Biochemist: The target is a beta-lactamase-inhibitor-like PepSY-like domain-containing protein from Thiothrix: MKQVLLATILLGALPTALAFDTACDPLIKASEAKLAQESWHSVTETKDEKIQAIKLKGEYFVEFDGKWQKAPMDMDQAEKAAIELIKSDTIKITDCKEENPETVDGVEMMVFSYSSEMLGSGIPKTTSKLYIGKEDGLPYKTLLDQEGSMNTIKYKDISPPKI

The starting antibody Fv, with heavy (HC) and light (LC) chains each numbered sequentially, is: VH: QVQLVQSGAEVKKPGASVKVSCKASGYTSKRNLIHWVRQAPGQGLEWIGYINPYYGITYYNQKFKNRVTMTRDTSTSTAYMELSRLRSEDTAVYYCARERNLGIFPFPAFDIWGQGTTLTVSS VL: DIQMTQSPSSLSASVGDRVTITCKASQSLSKYLPLLVNWYQQKPGKAPKLLIYANSVLLSGVPSRFSGSGSGTDFTLTISPVQAEDFATYYCQQGSGDTSTFGAGTKLELK

Predicted starting complex, target first:
């Protein structure tokens, strides 16, 4: 169980790595706001890969290797399970800090930095920045690491993927 | 397409060491792991451990922890597994396999395997 | 951590048959996580080949006659209809936590 969820956490992770780190509360609230959305389109891009996912009309789709397919699971349930791993301190979220706000694509953002670590994952402690819409509380962007890996999420004008 | 190409067959005496290589053609993500799995003649698959070839972070099955060392050379995209104090029961085919982390689907499946390296340990 | 008990250890089938191979986890997997059960095919002298990951997802290029299902502790691989190239050994795997655990294997033989 320890190795499977680190990447899910980066897409909508909830922080509580140390007991009652209230600086991390905005990450929990952002995940809850996203879980309430009926549709979204998530794009994760690293220097090596681009991975996409869509929630639309109660269905989930993922693009692997350039090909869209129905997701093998309820992705909202995966995000809820990741929250449970954070609450159990299996996934450690630390160093939560509000940064200066920014505007991204015309939307004012609260910006939070945090570090994540899951022992046994083979991935070292990683620092990320989460961009949360100031008016709607939704996560729109995450700088996943210091090396250019990024996730973006949009909530409007979501089209079904061509399968 | 990523391929994993392993070093050739080895014959060793008890008490010796072996170092098996696993070269990735096509660079893998810093989030991907290289696992080592062995198969004794007529037996099932036995997991030995993993290395993250980008960071060098390792995790070993407790059974092997005192005898196995995994390393890598990032300049050649090569992972290594060294097994020391060899015994006859270490006779097996040794495979390397890639665990792909797909971000939003972090399923620990071994999607690409090396061809295997046969190790024979006999007196 | 989680042991995977695979059954049967072998079975015989004819081309055209439906076969089912089972794998039982020693502990229930979380209902909030994707199932961490994978299925591999291995032919003699060859490396294992991933067929199914996340319980039910076929890897690209794997024929639709293969399917995976299950929940909780009980998981199955079904081949229907069996083809000549399907005679091989099949392994389930649970890849969670600190360990990766394989079932003991099921050898599918021509009757």
């Amino acid at each position: 169980m320890k190795q499977v969820l680190l990447a899910t956490i980066l897409l909508g992770a909830l922080p509580t790595a140390l007991a009652f780190d209230t600086a991390c509360d905005p990450l929990i609230k952002a995940s809850e706001a996203k879980l309430a959305q009926e549709s979204w389109h998530s794009v994760t891009e690293t220097k090596d890969e681009k991975i996409q996912a869509i929630k639309l009309k109660g269905e989930y789709f993922v693009e692997f290797d350039g090909k869209w397919q129905k997701a093998p699971m309820d992705m909202d349930q995966a995000e809820k399970a990741a929250i449970e791993l954070i609450k159990s301190d299996t996934i450690k979220i630390t160093d939560c800090k509000e940064e200066n706000p920014e505007t991204v694509d015309g939307v004012e953002m609260m910006v939070f930095s945090y570090s994540s670590e899951m022992l046994g994952s083979g991935i070292p402690k990683t620092t990320s920045k989460l961009y949360i819409g100031k008016e709607d509380g939704l996560p729109y962007k995450t700088l996943l690491d210091q090396e250019g890996s990024m996730n973006t999420i949009k909530y409007k004008d979501i089209s079904p993927p061509k399968i | 397409q990523v391929q994993l190409v392993q070093s050739g067959a080895e014959v060793k005496k008890p008490g010796a060491s072996v170092k098996v290589s696993c070269k990735a053609s096509g660079y893998t993500s810093k989030r991907n792991l290289i696992h080592w799995v062995r198969q004794a003649p007529g037996q099932g698959l036995e997991w030995i451990g993993y290395i993250n070839p980008y960071y060098g972070i390792t995790y070993y099955n407790q059974k092997f922890k005192n005898r196995v060392t995994m390393t890598r050379d990032t300049s050649t995209s090569t992972a290594y597994m060294e097994l020391s104090r060899l015994r006859s029961e270490d006779t097996a085919v040794y495979y390397c396999a890639r665990e792909r982390n797909l971000g939003i689907f972090p399923f620990p499946a071994f999607d690409i395997w090396g061809q295997g390296t046969t190790l024979t340990v006999s007196s | 951590d989680i042991q995977m008990t695979q059954s049967p250890s072998s079975l015989s089938a004819s081309v055209g048959d439906r076969v089912t191979i089972t794998c039982k986890a020693s502990q229930s997997l979380s209902k909030y996580l994707p199932l961490l059960v994978n299925w591999y095919q291995q032919k003699p002298g060859k490396a294992p080949k991933l067929l199914i990951y996340a319980n039910s997802v076929l890897l690209s290029g794997v024929p639709s006659r293969f399917s995976g299902s299950g929940s909780g502790t009980d998981f199955t691989l079904t081949i229907s209809p069996v083809q000549a190239e399907d005679f091989a050994t099949y392994y389930c795997q649970q890849g969670s936590g600190d360990t990766s655990t394989f079932g003991a294997g099921t050898k599918l033989e021509l009757k």

Structural biologist: All structures and outcomes here are computed predictions, and real binding may differ.

Biochemist: Is binding better after HC R31L/HC I57T/LC S96F, or not?

Structural biologist: No, it's predicted to be far worse. Beforehand, HC R31 rests against target I123, HC I57 against target G122 and P124, and LC S96 grazes target M1 and K2. The variant cannot be placed reliably, and no single replacement can be blamed. The starting design remains the incumbent.

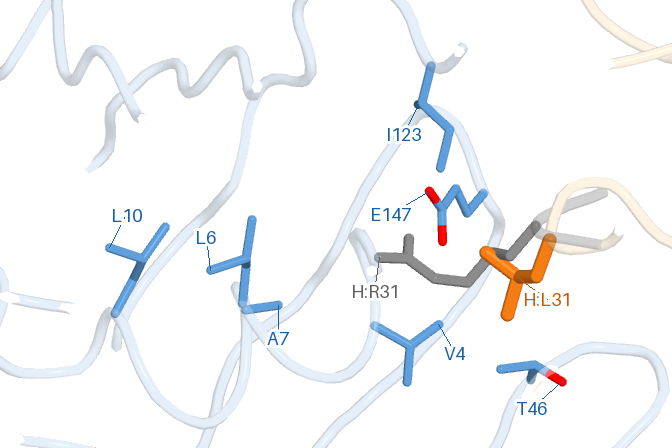
HC R31L, with the old side chain gray, the new one orange, and target residues including I123 and E147 blue. Each close-up shows one of several predicted models, with close polar atoms joined by dashes; the text counts only contacts that most of the models share.

Biochemist: What does HC P108T do to the strength of the complex?

Structural biologist: Strengthens it, in the prediction, giving a new incumbent. Neither residue at this CDR-H3 position touches the target consistently, and HC F105 loses target F64, so contacts don't explain the gain. Removing proline may relieve a backbone constraint.

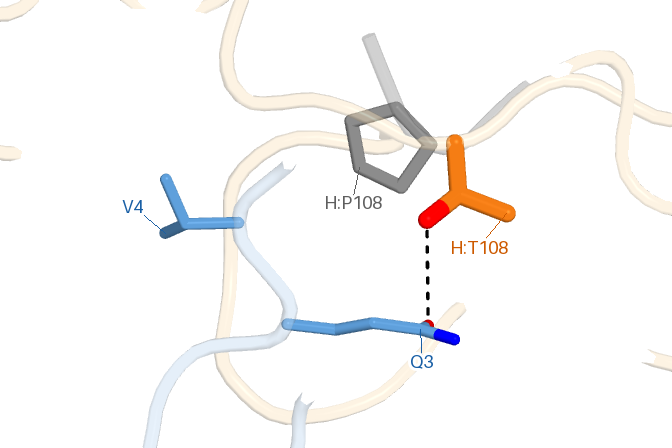
HC P108T with target Q3 and V4.

Biochemist: Say what HC P106F does to the interaction with the target.

Structural biologist: Nothing notable; the modelled interaction holds, and the incumbent stays. In CDR-H3, proline meets target V4, while phenylalanine also reaches A82, L85, I91 and M118. However, HC I104 and F105 exchange old partners for new ones, which may offset the added packing.

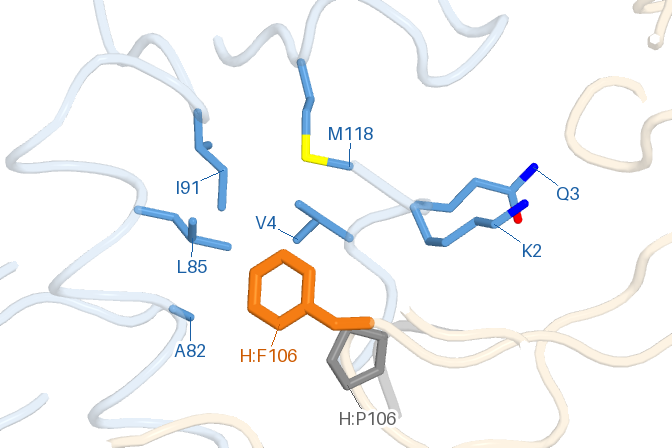
HC P106F with target V4, A82, L85, I91 and M118.

Biochemist: Is the HC Y50R/HC Y55R/HC F105L variant worse at binding than the incumbent?

Structural biologist: Yes, it is predicted to be much worse and is dropped. In CDR-H2, HC Y50 hydrogen-bonds to the backbone of target G120 and G122, and HC Y55 lies against target P124. In CDR-H3, HC F105 meets target V62, P72 and M73. The variant's placement is too uncertain to read. Arginines may suit that uncharged target loop poorly, but this round doesn't isolate them.

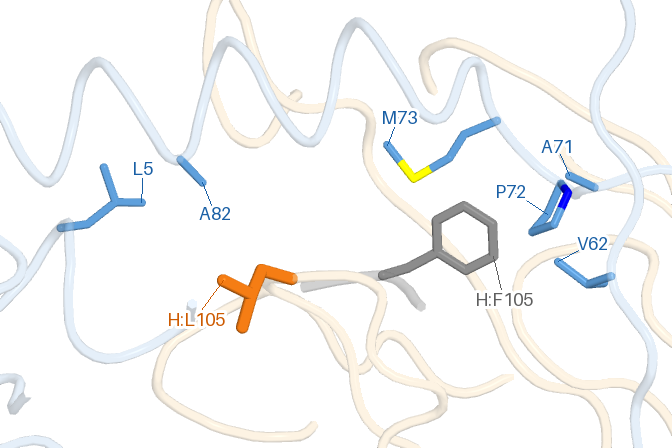
HC F105L with target V62, P72 and M73.

Biochemist: Is binding better after LC D98L?

Structural biologist: Not better; predicted binding is about unchanged, so aspartate stays. From CDR-L3, it touches target M1 and hydrogen-bonds to its backbone. Leucine's side chain cannot form that bond and leans on target G120 instead, apparently an even trade.

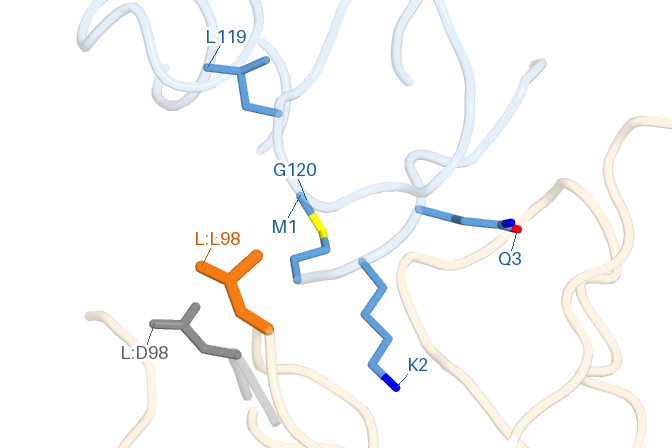
LC D98L with target M1 and G120.

Biochemist: What does HC R100H do to the strength of the complex?

Structural biologist: Weakens it, as modelled, so arginine stays. That CDR-H3 residue forms salt bridges with target E49 and D65. Histidine, shorter and mostly neutral, sits against target F64 instead. The antibody shifts, rearranging CDR-H3 packing and pairing HC E99 with target K2, which seemingly fails to repay the lost bridges.

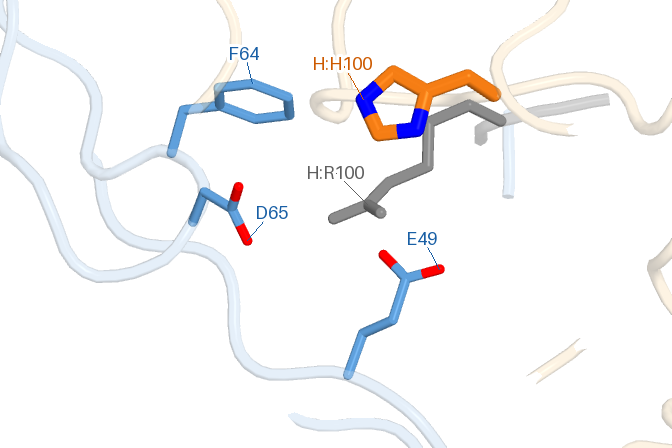
HC R100H with target E49, F64 and D65.

Biochemist: Say what HC L102W does to the interaction.

Structural biologist: It is expected to loosen it, and the incumbent stands. Both side chains reach from CDR-H3 to target F64, but with tryptophan, HC P106 loses target V4. The bulky ring finds no new partner and may disturb the loop's fit.

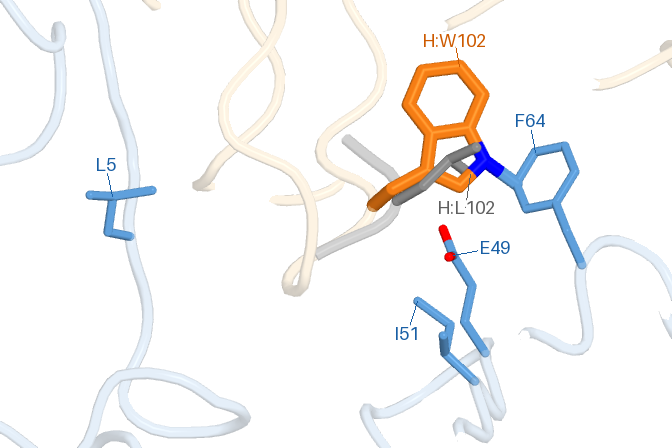
HC L102W with target I51 and F64.

Biochemist: Is HC L102V/LC L29A/LC L36N worse at binding than the incumbent?

Structural biologist: Yes, far worse by prediction, so it is discarded. Valine at HC 102 loses leucine's contact with target F64. In CDR-L1, LC 29 has no lasting contact either way, and LC 36 gives up a faint one with target M73. The antibody moves: LC Y32 leaves target A81 for T90 and M118, and LC D98 loses its bond to target M1. These leucines may support the loops' shapes, but their effects can't be separated.

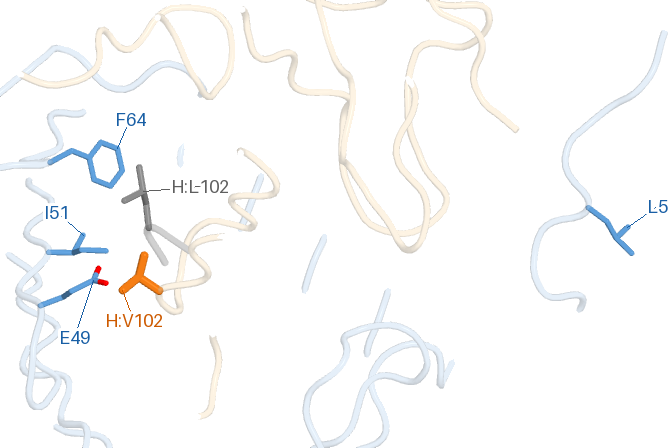
HC L102V with target I51 and F64.

Biochemist: Is binding better after HC P106M, or not?

Structural biologist: Not better; computed binding is much the same, and proline remains. Proline rests on target V4, whereas methionine only brushes V4 and L5, suggesting that this packing contributes little.

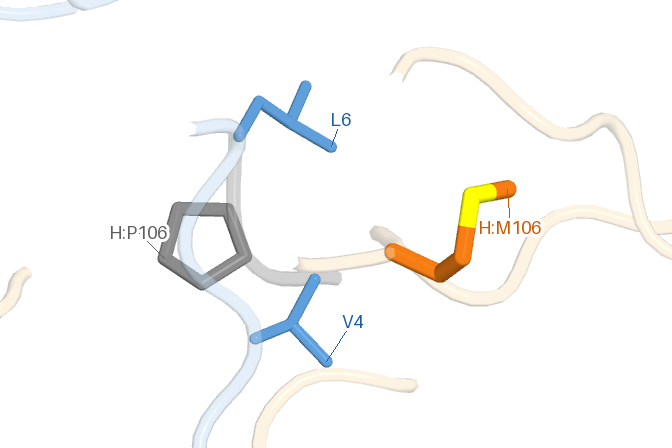
HC P106M with target V4 and L6, the old binder superimposed on the new pose.

Biochemist: What does LC V57L do to the strength of the complex?

Structural biologist: Strengthens it greatly in the prediction, making this the incumbent. Valine in CDR-L2 already touches target F64 and P72. Leucine keeps both and adds V62 and Q69, while LC L58 gains target K67 and HC P106 loses target V4. The extra carbon probably lets a nonpolar side chain cover the target's strand surface more fully.

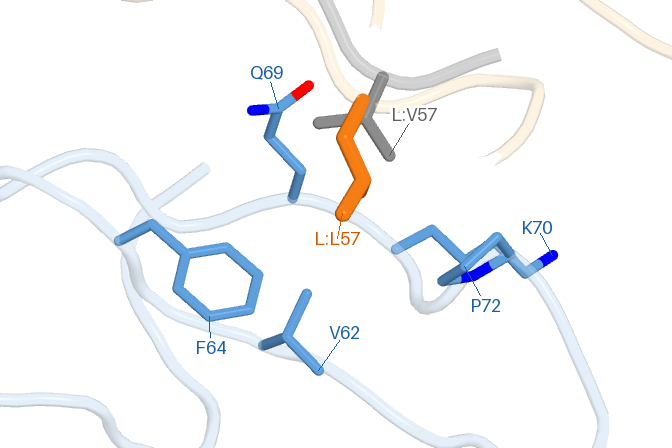
LC V57L with target V62, F64, Q69 and P72.

Biochemist: Tell me what HC T108S does to the interaction.

Structural biologist: Nothing notable; the predicted interaction holds, and threonine is kept. Threonine has no persistent contact here, while serine skims target K2 and HC T28 gains a hydrogen bond to target D48. The tie fits the idea that the earlier gain comes from losing proline, though both residues also offer a hydroxyl.

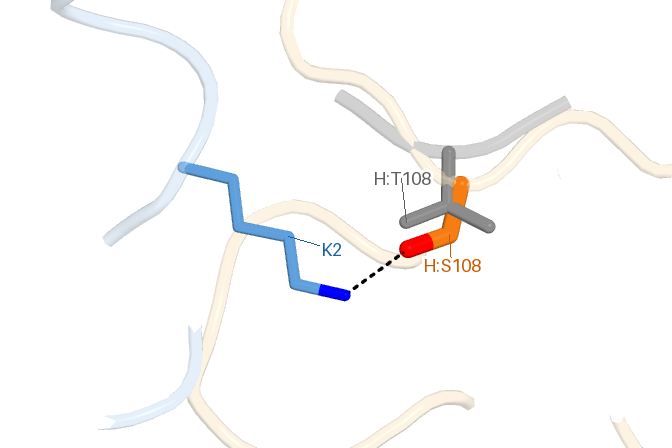
HC T108S with target K2.

Biochemist: Is HC I104Q/HC P106F/LC P34F worse at binding than the incumbent?

Structural biologist: No, it is predicted to be better, and all three carry forward. In CDR-H3, HC 104 moves from target I51 and F64 to I9 and G12, and HC 106, previously without a stable partner, meets target V4, M118 and S121. In CDR-L1, LC 34 keeps target M73 and adds the helical Q77 and A78. HC F105 trades target M73 for I51, and HC F107 gains target F64, so aromatic rings occupy the surface that isoleucine vacates. Broader packing may explain the gain, but no replacement earns sole credit; HC P106F alone is neutral in an earlier round.

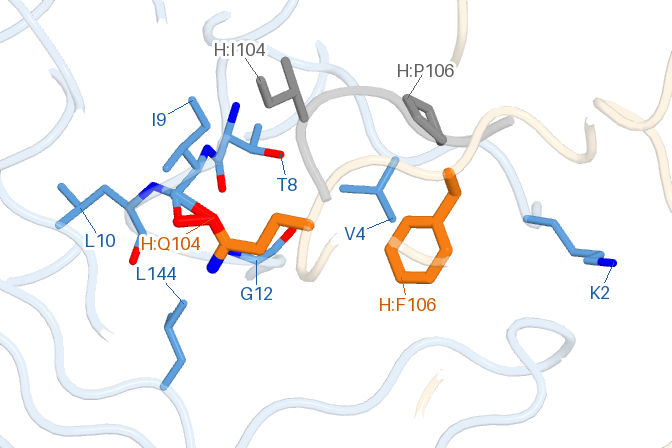
HC I104Q/HC P106F with target V4, I9 and G12, the old binder superimposed on the new pose.

Biochemist: Is binding better after HC F106L?

Structural biologist: Not better; it's modelled as about equal, so phenylalanine stays. Leucine exchanges target V4, M118 and S121 for L5. Meanwhile, HC Q104 gains a hydrogen bond to target T44 and contact with L144, possibly compensating.

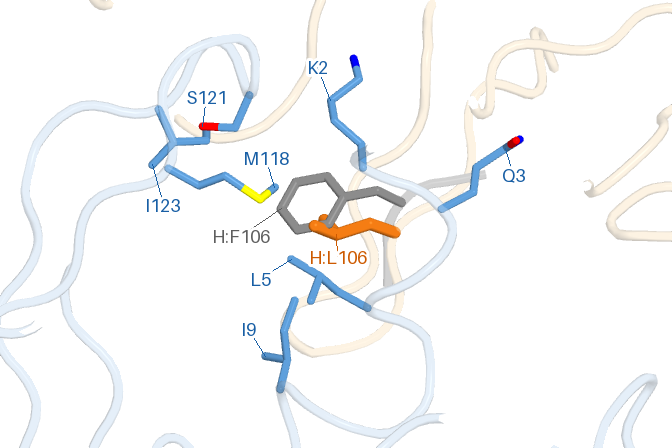
HC F106L with target L5, M118 and S121.

Biochemist: What does HC F106M do to the strength of the complex?

Structural biologist: Nothing notable is predicted, and the incumbent remains. Methionine keeps target M118 and S121 but lets go of V4. An aromatic ring seems dispensable here.

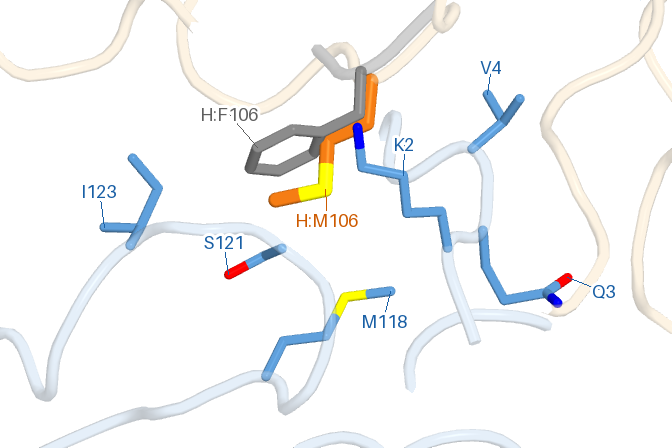
HC F106M with target V4, M118 and S121.

Biochemist: Say what LC F34W does to the interaction.

Structural biologist: The computed interaction holds about level, so phenylalanine is retained. Both rings lie against target M73, Q77 and A78, suggesting that the smaller already covers this patch. Elsewhere, HC K30 loses its salt bridge with target E147.

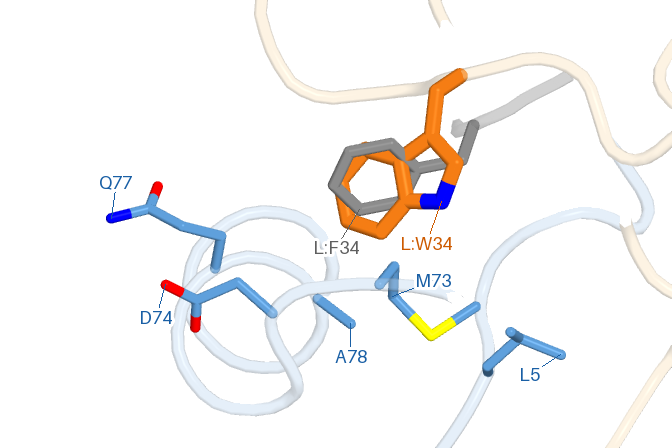
LC F34W with target M73, Q77 and A78.

Biochemist: Which design ranks best overall?

Structural biologist: The one carrying HC I104Q/HC P106F/HC P108T/LC P34F/LC V57L. Its predicted binding is far better than the starting design's, and its interface is modelled with confidence: VH: QVQLVQSGAEVKKPGASVKVSCKASGYTSKRNLIHWVRQAPGQGLEWIGYINPYYGITYYNQKFKNRVTMTRDTSTSTAYMELSRLRSEDTAVYYCARERNLGQFFFTAFDIWGQGTTLTVSS VL: DIQMTQSPSSLSASVGDRVTITCKASQSLSKYLFLLVNWYQQKPGKAPKLLIYANSLLLSGVPSRFSGSGSGTDFTLTISPVQAEDFATYYCQQGSGDTSTFGAGTKLELK

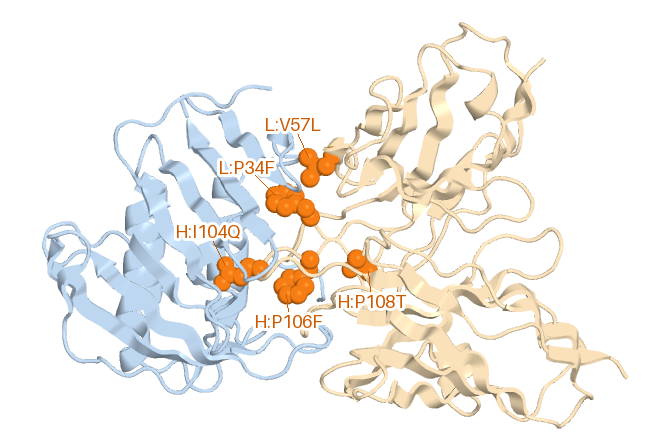
The whole complex, with the target pale blue, the binder pale orange, and side chains differing from the start as orange spheres.

Biochemist: What does this target want from a binder?

Structural biologist: The predictions favor nonpolar coverage of the strands around target F64, using leucine at LC 57 and HC 102, alongside HC F105 and F107. They also favor arginine at HC 100, facing target E49 and D65, and a small polar residue at HC 108, where the final threonine hydrogen-bonds to target Q3. HC Y50, N52, Y55 and I57 hold the target's G120 to P124 loop, though their individual worth is untested.

Glutamine at HC 104, phenylalanine at HC 106 and phenylalanine at LC 34 are favored as a set, with leucine or methionine tolerated at HC 106 and tryptophan at LC 34. The predictions argue against histidine at HC 100, tryptophan at HC 102 and proline at HC 108. They also caution against combined replacements that strip out tyrosines or leucines, and against assuming that extra contacts always improve a design.